# Reading a Modelled Antibody Interface on an Excisionase-Family DNA Binding Domain

We start with two sequences. The target is a DNA binding domain of the excisionase family from *Meiothermus granaticius*, and the binder is an antibody Fv, a heavy chain variable domain (HC) paired with a light chain variable domain (LC).

Target sequence: MQTSMVNGGAASAERESKAKLAYSVEEFAQAVGLSRNHAYALVRGGIVKAVRAGSRWVIPIKAVECWLEDKDDCAGRNR

Starting binder, HC and LC: VH: QVQLVQSGAEVKKPGSSVKVSCKASGYTFTSRRINWVRQAPGQGLEWMGEIRIKRDKTYYNEKFKAKATITADKSTSTAYMELSSLRSEDTAVYYCARSDHIFRGVLEYWGQGTTVTVSS VL: DIQMTQSPSSLSASVGDRVTITCRASQDINGMINWYQQKPGKAPKLLIYYDDLLESGVPSRFSGSGSGTDFTFTISSLQPEDIATYFCQQGSEYFTTFGGGTKVEIK

Residue numbers simply count along each chain as shown; they don't follow an antibody numbering scheme. Every structure and every change in binding described here is computed by a model, and none has been measured.

Now the site. The binder sits on two helical stretches of the target and the loops beside them. One stretch offers N37, H38, A41 and L42, then R44 and G45, with I47 just beyond. The other offers W67, L68 and E69, and runs into a charged loop: D70, K71, D72. A last loop, A75 to R79, lies at the edge.

In the starting model, the heavy chain covers the acidic loop with basic side chains. HC R33 forms a salt bridge with target D70, while R55 and K57 each form one with target D72. In CDR-H3, HC H101 hydrogen-bonds around W67 and L68, I102 rests on W67, F103 on L42, and R104 reaches G45 and I47. The light chain adds N30 against target R44, M32 against G45 and I47, and L53 against H38.

This is our first working design. Each round makes one substitution in whatever the working design is at that point, and we compare the two. Before reading on, try to guess each result from the heading.

## Round 1: LC Y94N

We begin in CDR-L3 with LC Y94N, and predicted affinity is essentially unchanged. The working design stays as it is. Y94 has no steady contact with the target, and neither does the asparagine. Two heavy-chain contacts do drop out of the model, R55 against target K71 and the H101 backbone hydrogen bond to W67, but the overall prediction doesn't move with them. The likely reason for the flat result is that this side chain does little at the interface to begin with.

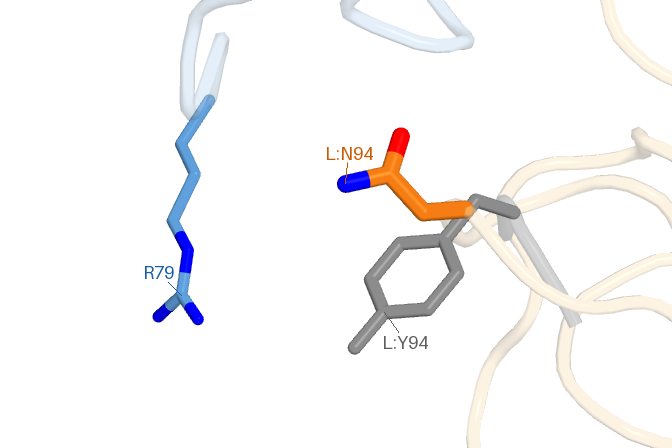
LC Y94N close up, with the old side chain in gray, the new one in orange and target residue R79 in blue. Only one of the repeated predictions is pictured each time, with dashes for its possible hydrogen bonds; only those that persist from model to model count as bonds in the text.

## Round 2: LC Y94I

The same position takes a greasy, branched side chain in LC Y94I. Again the model sees no real difference in binding, and the working design is kept. Isoleucine makes no steady target contact either. A polar residue and a hydrophobic one give the same answer here, which suggests that position 94 is a bystander.

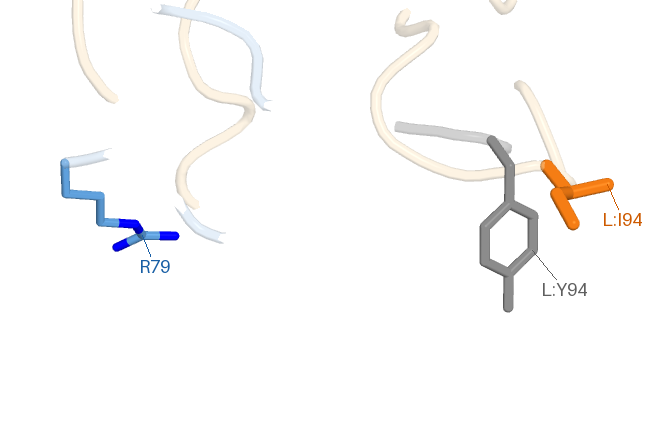
LC Y94I close up, with target residue R79.

## Round 3: LC S92Q

Still in CDR-L3, LC S92Q swaps a small polar side chain for a longer one. Predicted binding holds level, so nothing is carried forward. S92 has no steady contact; Q92 grazes target G45 and R77. Elsewhere, HC R52 gains a salt bridge with target D72 and LC Y50 settles against A41. On paper that is a richer interface, yet the prediction is no better for it, and the contacts don't tell us why. Contact lists are a guide, not a verdict.

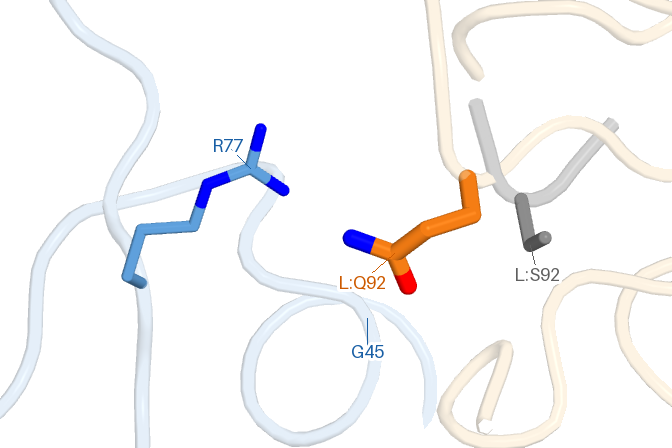
LC S92Q close up, with target residues G45 and R77.

## Round 4: LC L53F

We move to CDR-L2 with LC L53F, which is predicted to improve binding by a large margin. It becomes the new working design. L53 rests on target H38 alone. F53 covers H38 and also reaches N37 and A41 on the same helix. The probable explanation is size: the larger aromatic ring buries more of this helical surface than leucine can.

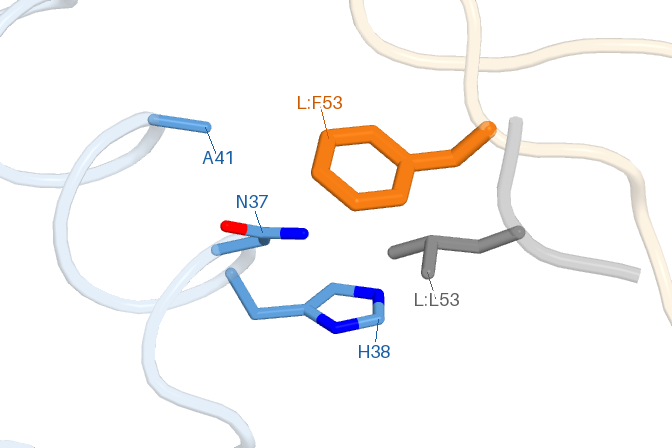
LC L53F close up, with target residues N37, H38 and A41.

## Round 5: LC E93N

Back in CDR-L3, LC E93N removes a negative charge. Predicted affinity stays about where it was, and the working design, now carrying F53, is unchanged. Neither glutamate nor asparagine has a steady target contact. Losing the charge probably matters little because nothing on the target is engaged with it.

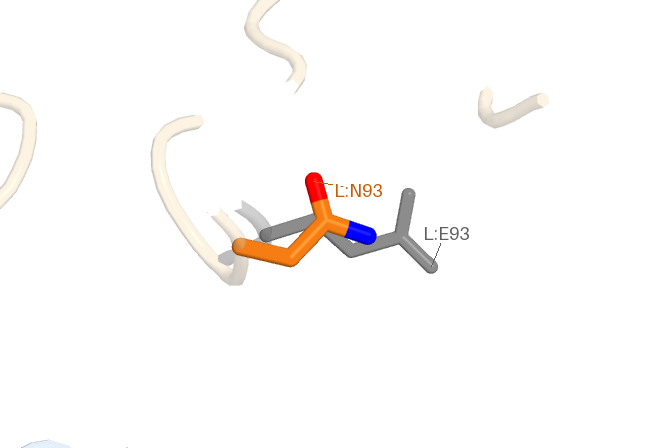
LC E93N close up, with no target residue near enough to be drawn.

## Round 6: LC Y50R

LC Y50R, in CDR-L2, puts a positive charge where there was an aromatic ring. Predicted affinity is far lower, and the substitution is dropped. In the working design, Y50 lies against target L42, a hydrophobic residue. With R50 the model finds no placement it can stand behind, so there are no new contacts to interpret. A charged side chain is plausibly a poor match for a greasy neighbor like L42.

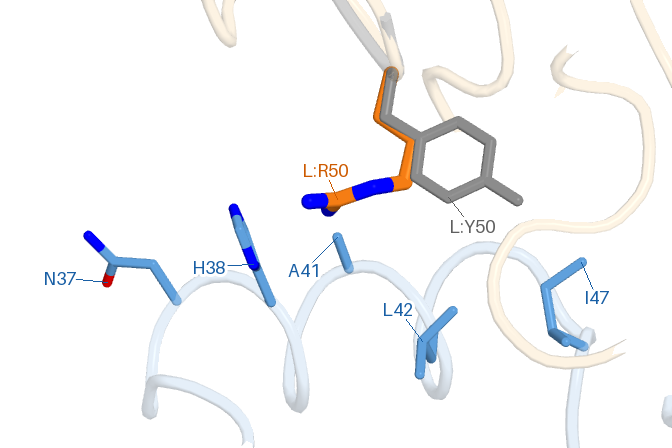
LC Y50R close up, with target residues N37, H38, A41, L42 and I47.

## Round 7: HC H101K

Over to CDR-H3 and HC H101K. This one is predicted to impair binding, and the working design stands. H101 does several jobs: its backbone hydrogen-bonds to target W67, its side chain hydrogen-bonds to the backbone of L68, and it sits against L68 and D70. K101 keeps only a faint touch on L68. Its neighbors shift as well. I102 now meets L34, and R104 engages W67, but K57 loses its salt bridge with D72 and LC Y49 loses its contact with H38. The acidic D70 nearby might make lysine look attractive, yet the model shows no salt bridge. The loss of H101's own contacts is the likeliest cause.

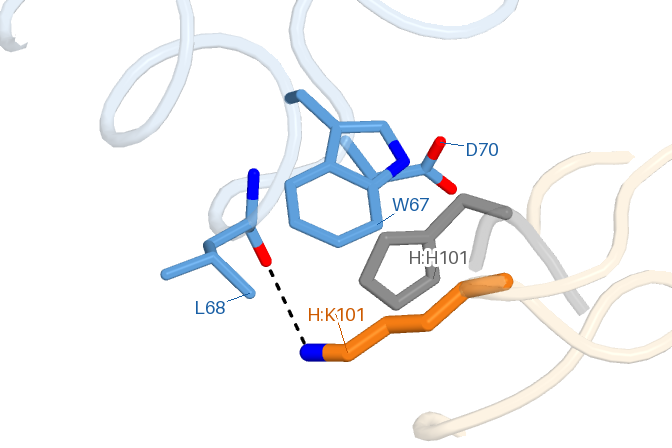
HC H101K close up, with target residues W67, L68 and D70.

## Round 8: HC F103I

Two positions along the same loop is HC F103I. The predicted loss of affinity is large, and F103 remains. The phenylalanine lies across target H38 and L42. The isoleucine only brushes L42 and no longer meets H38. Both side chains are hydrophobic, so the difference probably comes from the size and flat shape of the aromatic ring.

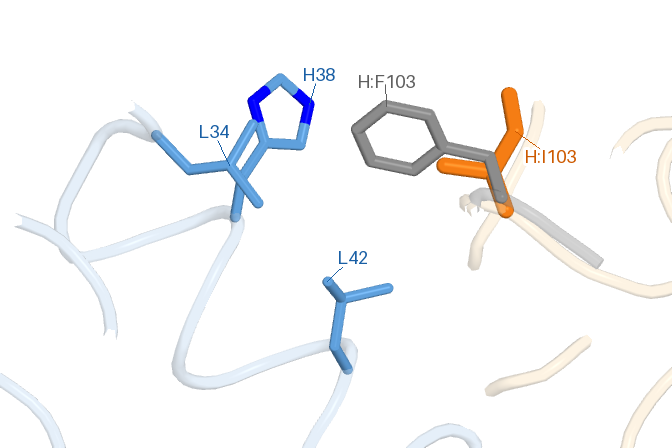
HC F103I close up, with target residues L34, H38 and L42.

## Round 9: HC F103Y

What if the ring stays and gains a hydroxyl? HC F103Y is also predicted to impair binding severely, and we keep phenylalanine. Here the contacts are no help: Y103 touches H38 and L42 just as F103 does. One cautious inference is that the added polar group is unwelcome beside a hydrophobic residue such as L42. Taken with the previous round, it seems that this position needs a ring, and a ring alone isn't enough.

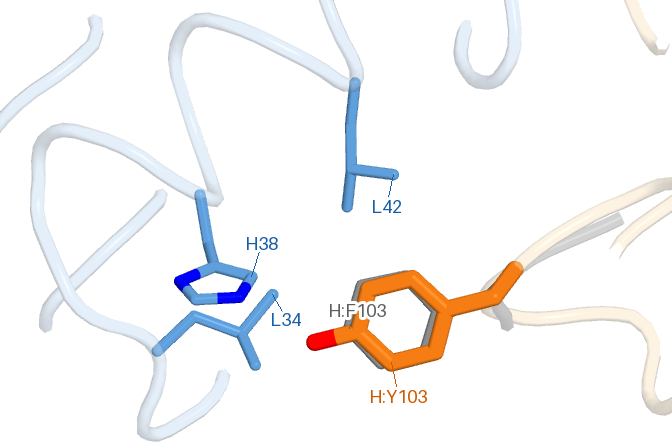
HC F103Y close up, with target residues L34, H38 and L42.

## Round 10: HC R104F

Next along the loop, HC R104F trades a long, charged side chain for an aromatic one. Predicted affinity is lower, and R104 stays. R104 lies along target I47, and F104 covers I47 plus A75. The light chain gains too: Y50 reaches I47, while E93 touches A75 and hydrogen-bonds to the backbone of D73. More contacts, then, and a weaker prediction. The list doesn't explain it, though the lost positive charge may play a part.

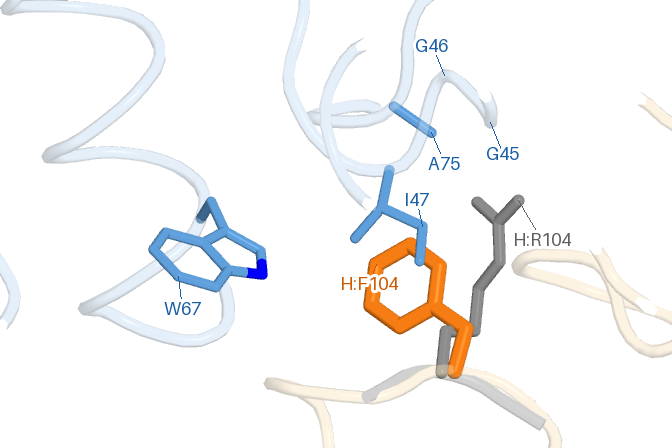
HC R104F close up, with target residues G45, G46, I47, W67 and A75.

## Round 11: LC Y49R

LC Y49R falls in the framework, just before CDR-L2. The model predicts much weaker binding, and the substitution goes no further. Y49 both hydrogen-bonds to target H38 and rests against it. For R49 there is no dependable placement to read. The safest inference is that the tyrosine's paired contacts with H38 are hard to replace with a long, charged side chain.

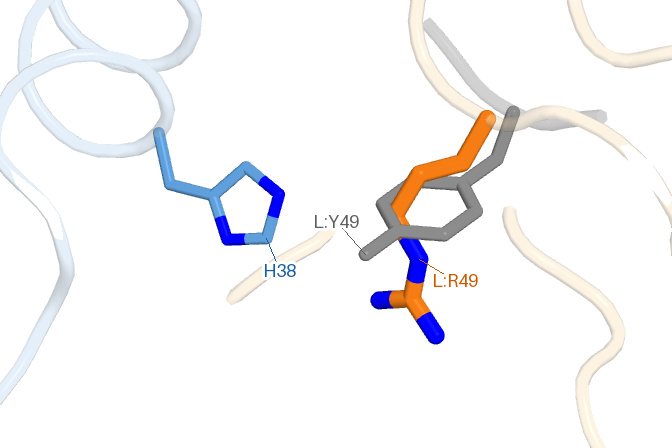
LC Y49R close up, with target residue H38.

## Round 12: HC R52N

In CDR-H2, HC R52N exchanges a charged side chain for a short, neutral one. Predicted binding barely changes, and the working design is retained. R52 has a salt bridge with target D72; N52 has a hydrogen bond to the same residue. Around it the basic side chains rearrange. R33 picks up a salt bridge with D72, K57 loses its own contacts there, and R55 gives up its hydrogen bond to the backbone of D70. With several positive charges around one acidic loop, they can probably stand in for one another.

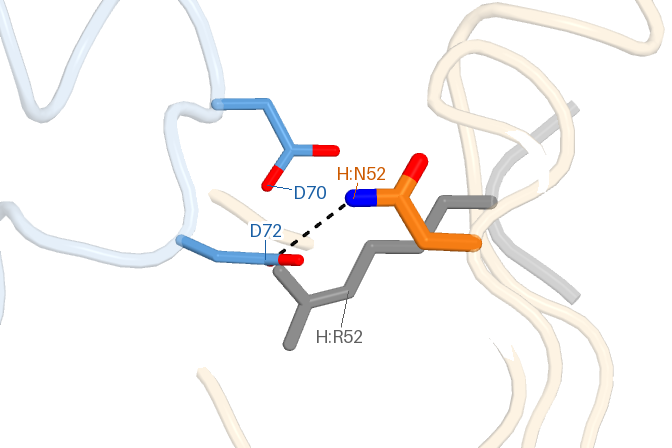
HC R52N close up, with target residues D70 and D72.

## Round 13: HC I102F

Back in CDR-H3, HC I102F places a ring over target W67. Predicted affinity drops sharply, and I102 is kept. I102 rests on W67. F102 does that too, adding contact with L68 and a backbone hydrogen bond to W67, while neighboring H101 loses its touch on L68. The local contacts look better, so they don't account for the result. The larger side chain may simply be too bulky for this spot.

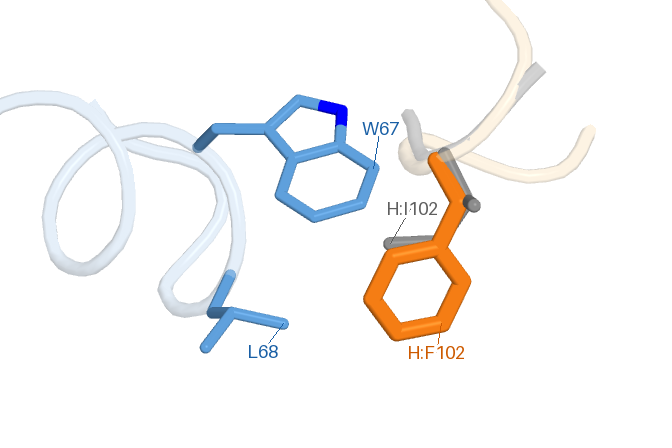
HC I102F close up, with target residues W67 and L68.

## Round 14: LC Y49P

We return to the framework tyrosine with LC Y49P. As with arginine, binding is predicted to be far weaker, and Y49 stays. Proline can offer neither the ring nor the hydroxyl that tyrosine brings to target H38, and once more the model gives no reliable placement. Two very different replacements fail in the prediction, which points to the value of the tyrosine itself.

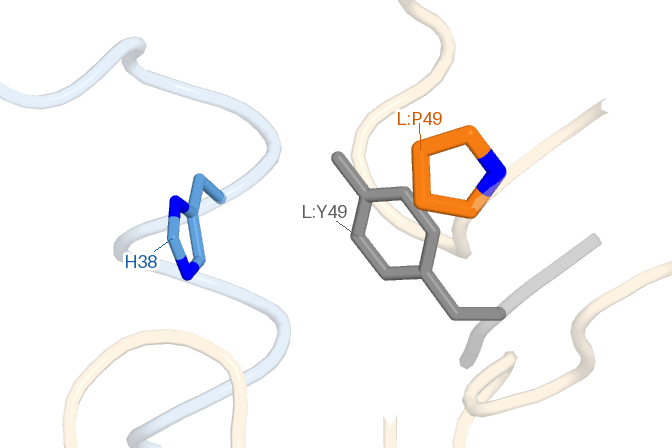
LC Y49P close up, with target residue H38.

## Round 15: LC Y50L

LC Y50L keeps position 50 hydrophobic but removes the ring. It is predicted to impair binding, less severely than arginine did, and the working design holds. Y50 lies against target L42, where L50 makes only glancing contact. HC K57 also loses its touch on D72. The smaller side chain probably covers too little of the surface around L42.

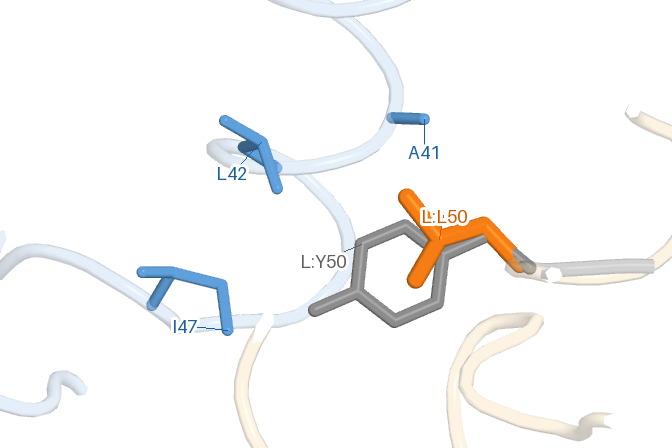
LC Y50L close up, with target residues A41, L42 and I47.

## Round 16: HC I102V

HC I102V trims position 102 slightly. Predicted affinity is lower, and isoleucine remains. V102 still rests on target W67, and the only other listed change is K57 losing its touch on D72. Valine is a little smaller than isoleucine, and that may be enough to loosen the fit. Phenylalanine is larger, and its prediction is worse still, so size seems to matter in both directions.

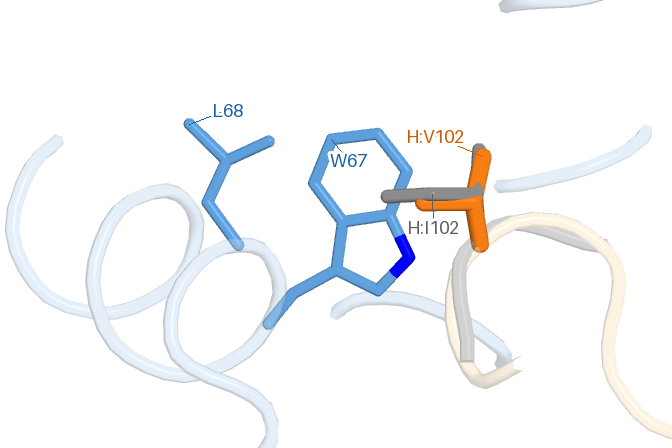
HC I102V close up, with target residues W67 and L68.

## Round 17: LC N30R

LC N30R, in CDR-L1, swaps a short polar side chain for a long, charged one. It is predicted to improve binding, and it becomes the working design. N30 makes only light contact with target R44 and G45. R30's side chain hydrogen-bonds to the backbone of G45 and G76 and lies against G45, while its own backbone hydrogen-bonds to R44. HC K57 loses its touch on D72. The likely gain is reach: the longer side chain can hydrogen-bond to two parts of the target.

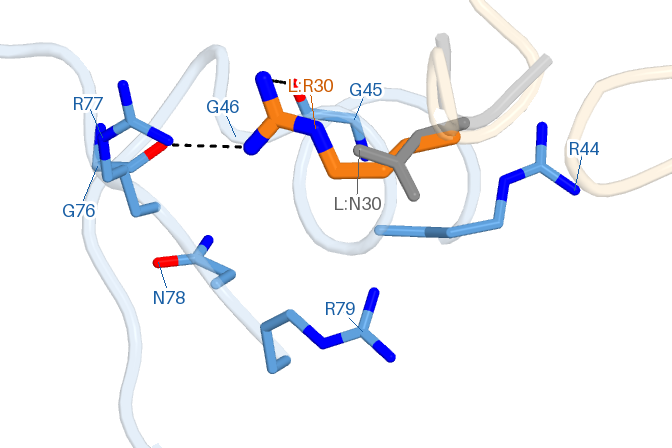
LC N30R close up, with target residues R44, G45, G46, G76, R77, N78 and R79.

## The final design

The best design overall carries two substitutions, LC L53F and LC N30R, and its predicted affinity is far higher than that of the starting binder.

Final binder, HC and LC: VH: QVQLVQSGAEVKKPGSSVKVSCKASGYTFTSRRINWVRQAPGQGLEWMGEIRIKRDKTYYNEKFKAKATITADKSTSTAYMELSSLRSEDTAVYYCARSDHIFRGVLEYWGQGTTVTVSS VL: DIQMTQSPSSLSASVGDRVTITCRASQDIRGMINWYQQKPGKAPKLLIYYDDFLESGVPSRFSGSGSGTDFTFTISSLQPEDIATYFCQQGSEYFTTFGGGTKVEIK

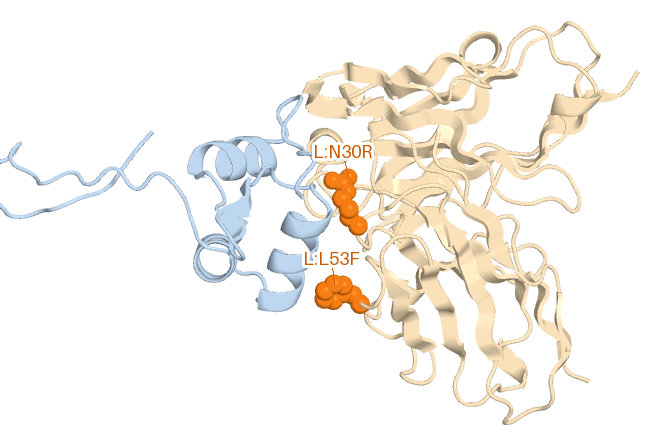
The whole final complex, with the target in pale blue, the binder in pale orange and the side chains that differ from the start as orange spheres.

## What this target wants from a binder

The predictions favor large aromatic side chains over the helix that carries N37, H38, A41 and L42. On the light chain, that means F53, Y50 and the framework Y49; on the heavy chain, F103. Position 50 does worse with leucine or arginine, and position 49 with arginine or proline. At 103, avoid both a smaller aliphatic side chain and the extra hydroxyl of tyrosine.

Over W67, HC I102 is favored by size, with valine and phenylalanine both predicted to be worse. Next to it, H101 is favored over lysine for its hydrogen bonds around W67 and L68. R104 is favored over phenylalanine, though the reason is unclear.

The acidic loop at D70 and D72 suits basic side chains. R33, R55 and K57 meet it in the final model, but none of them was substituted, so their importance is inferred from contacts alone. R52 appears replaceable by asparagine.

At the edge, a long side chain that can hydrogen-bond to the target's backbone is favored, as LC R30 does at G45 and G76. The CDR-L3 substitutions at 92, 93 and 94 leave the prediction almost flat, so that stretch offers little leverage in what was tried.

The broader lesson is to match size and polarity to the surface, and not to trust a longer contact list by itself: several substitutions here gain contacts without any predicted gain in binding.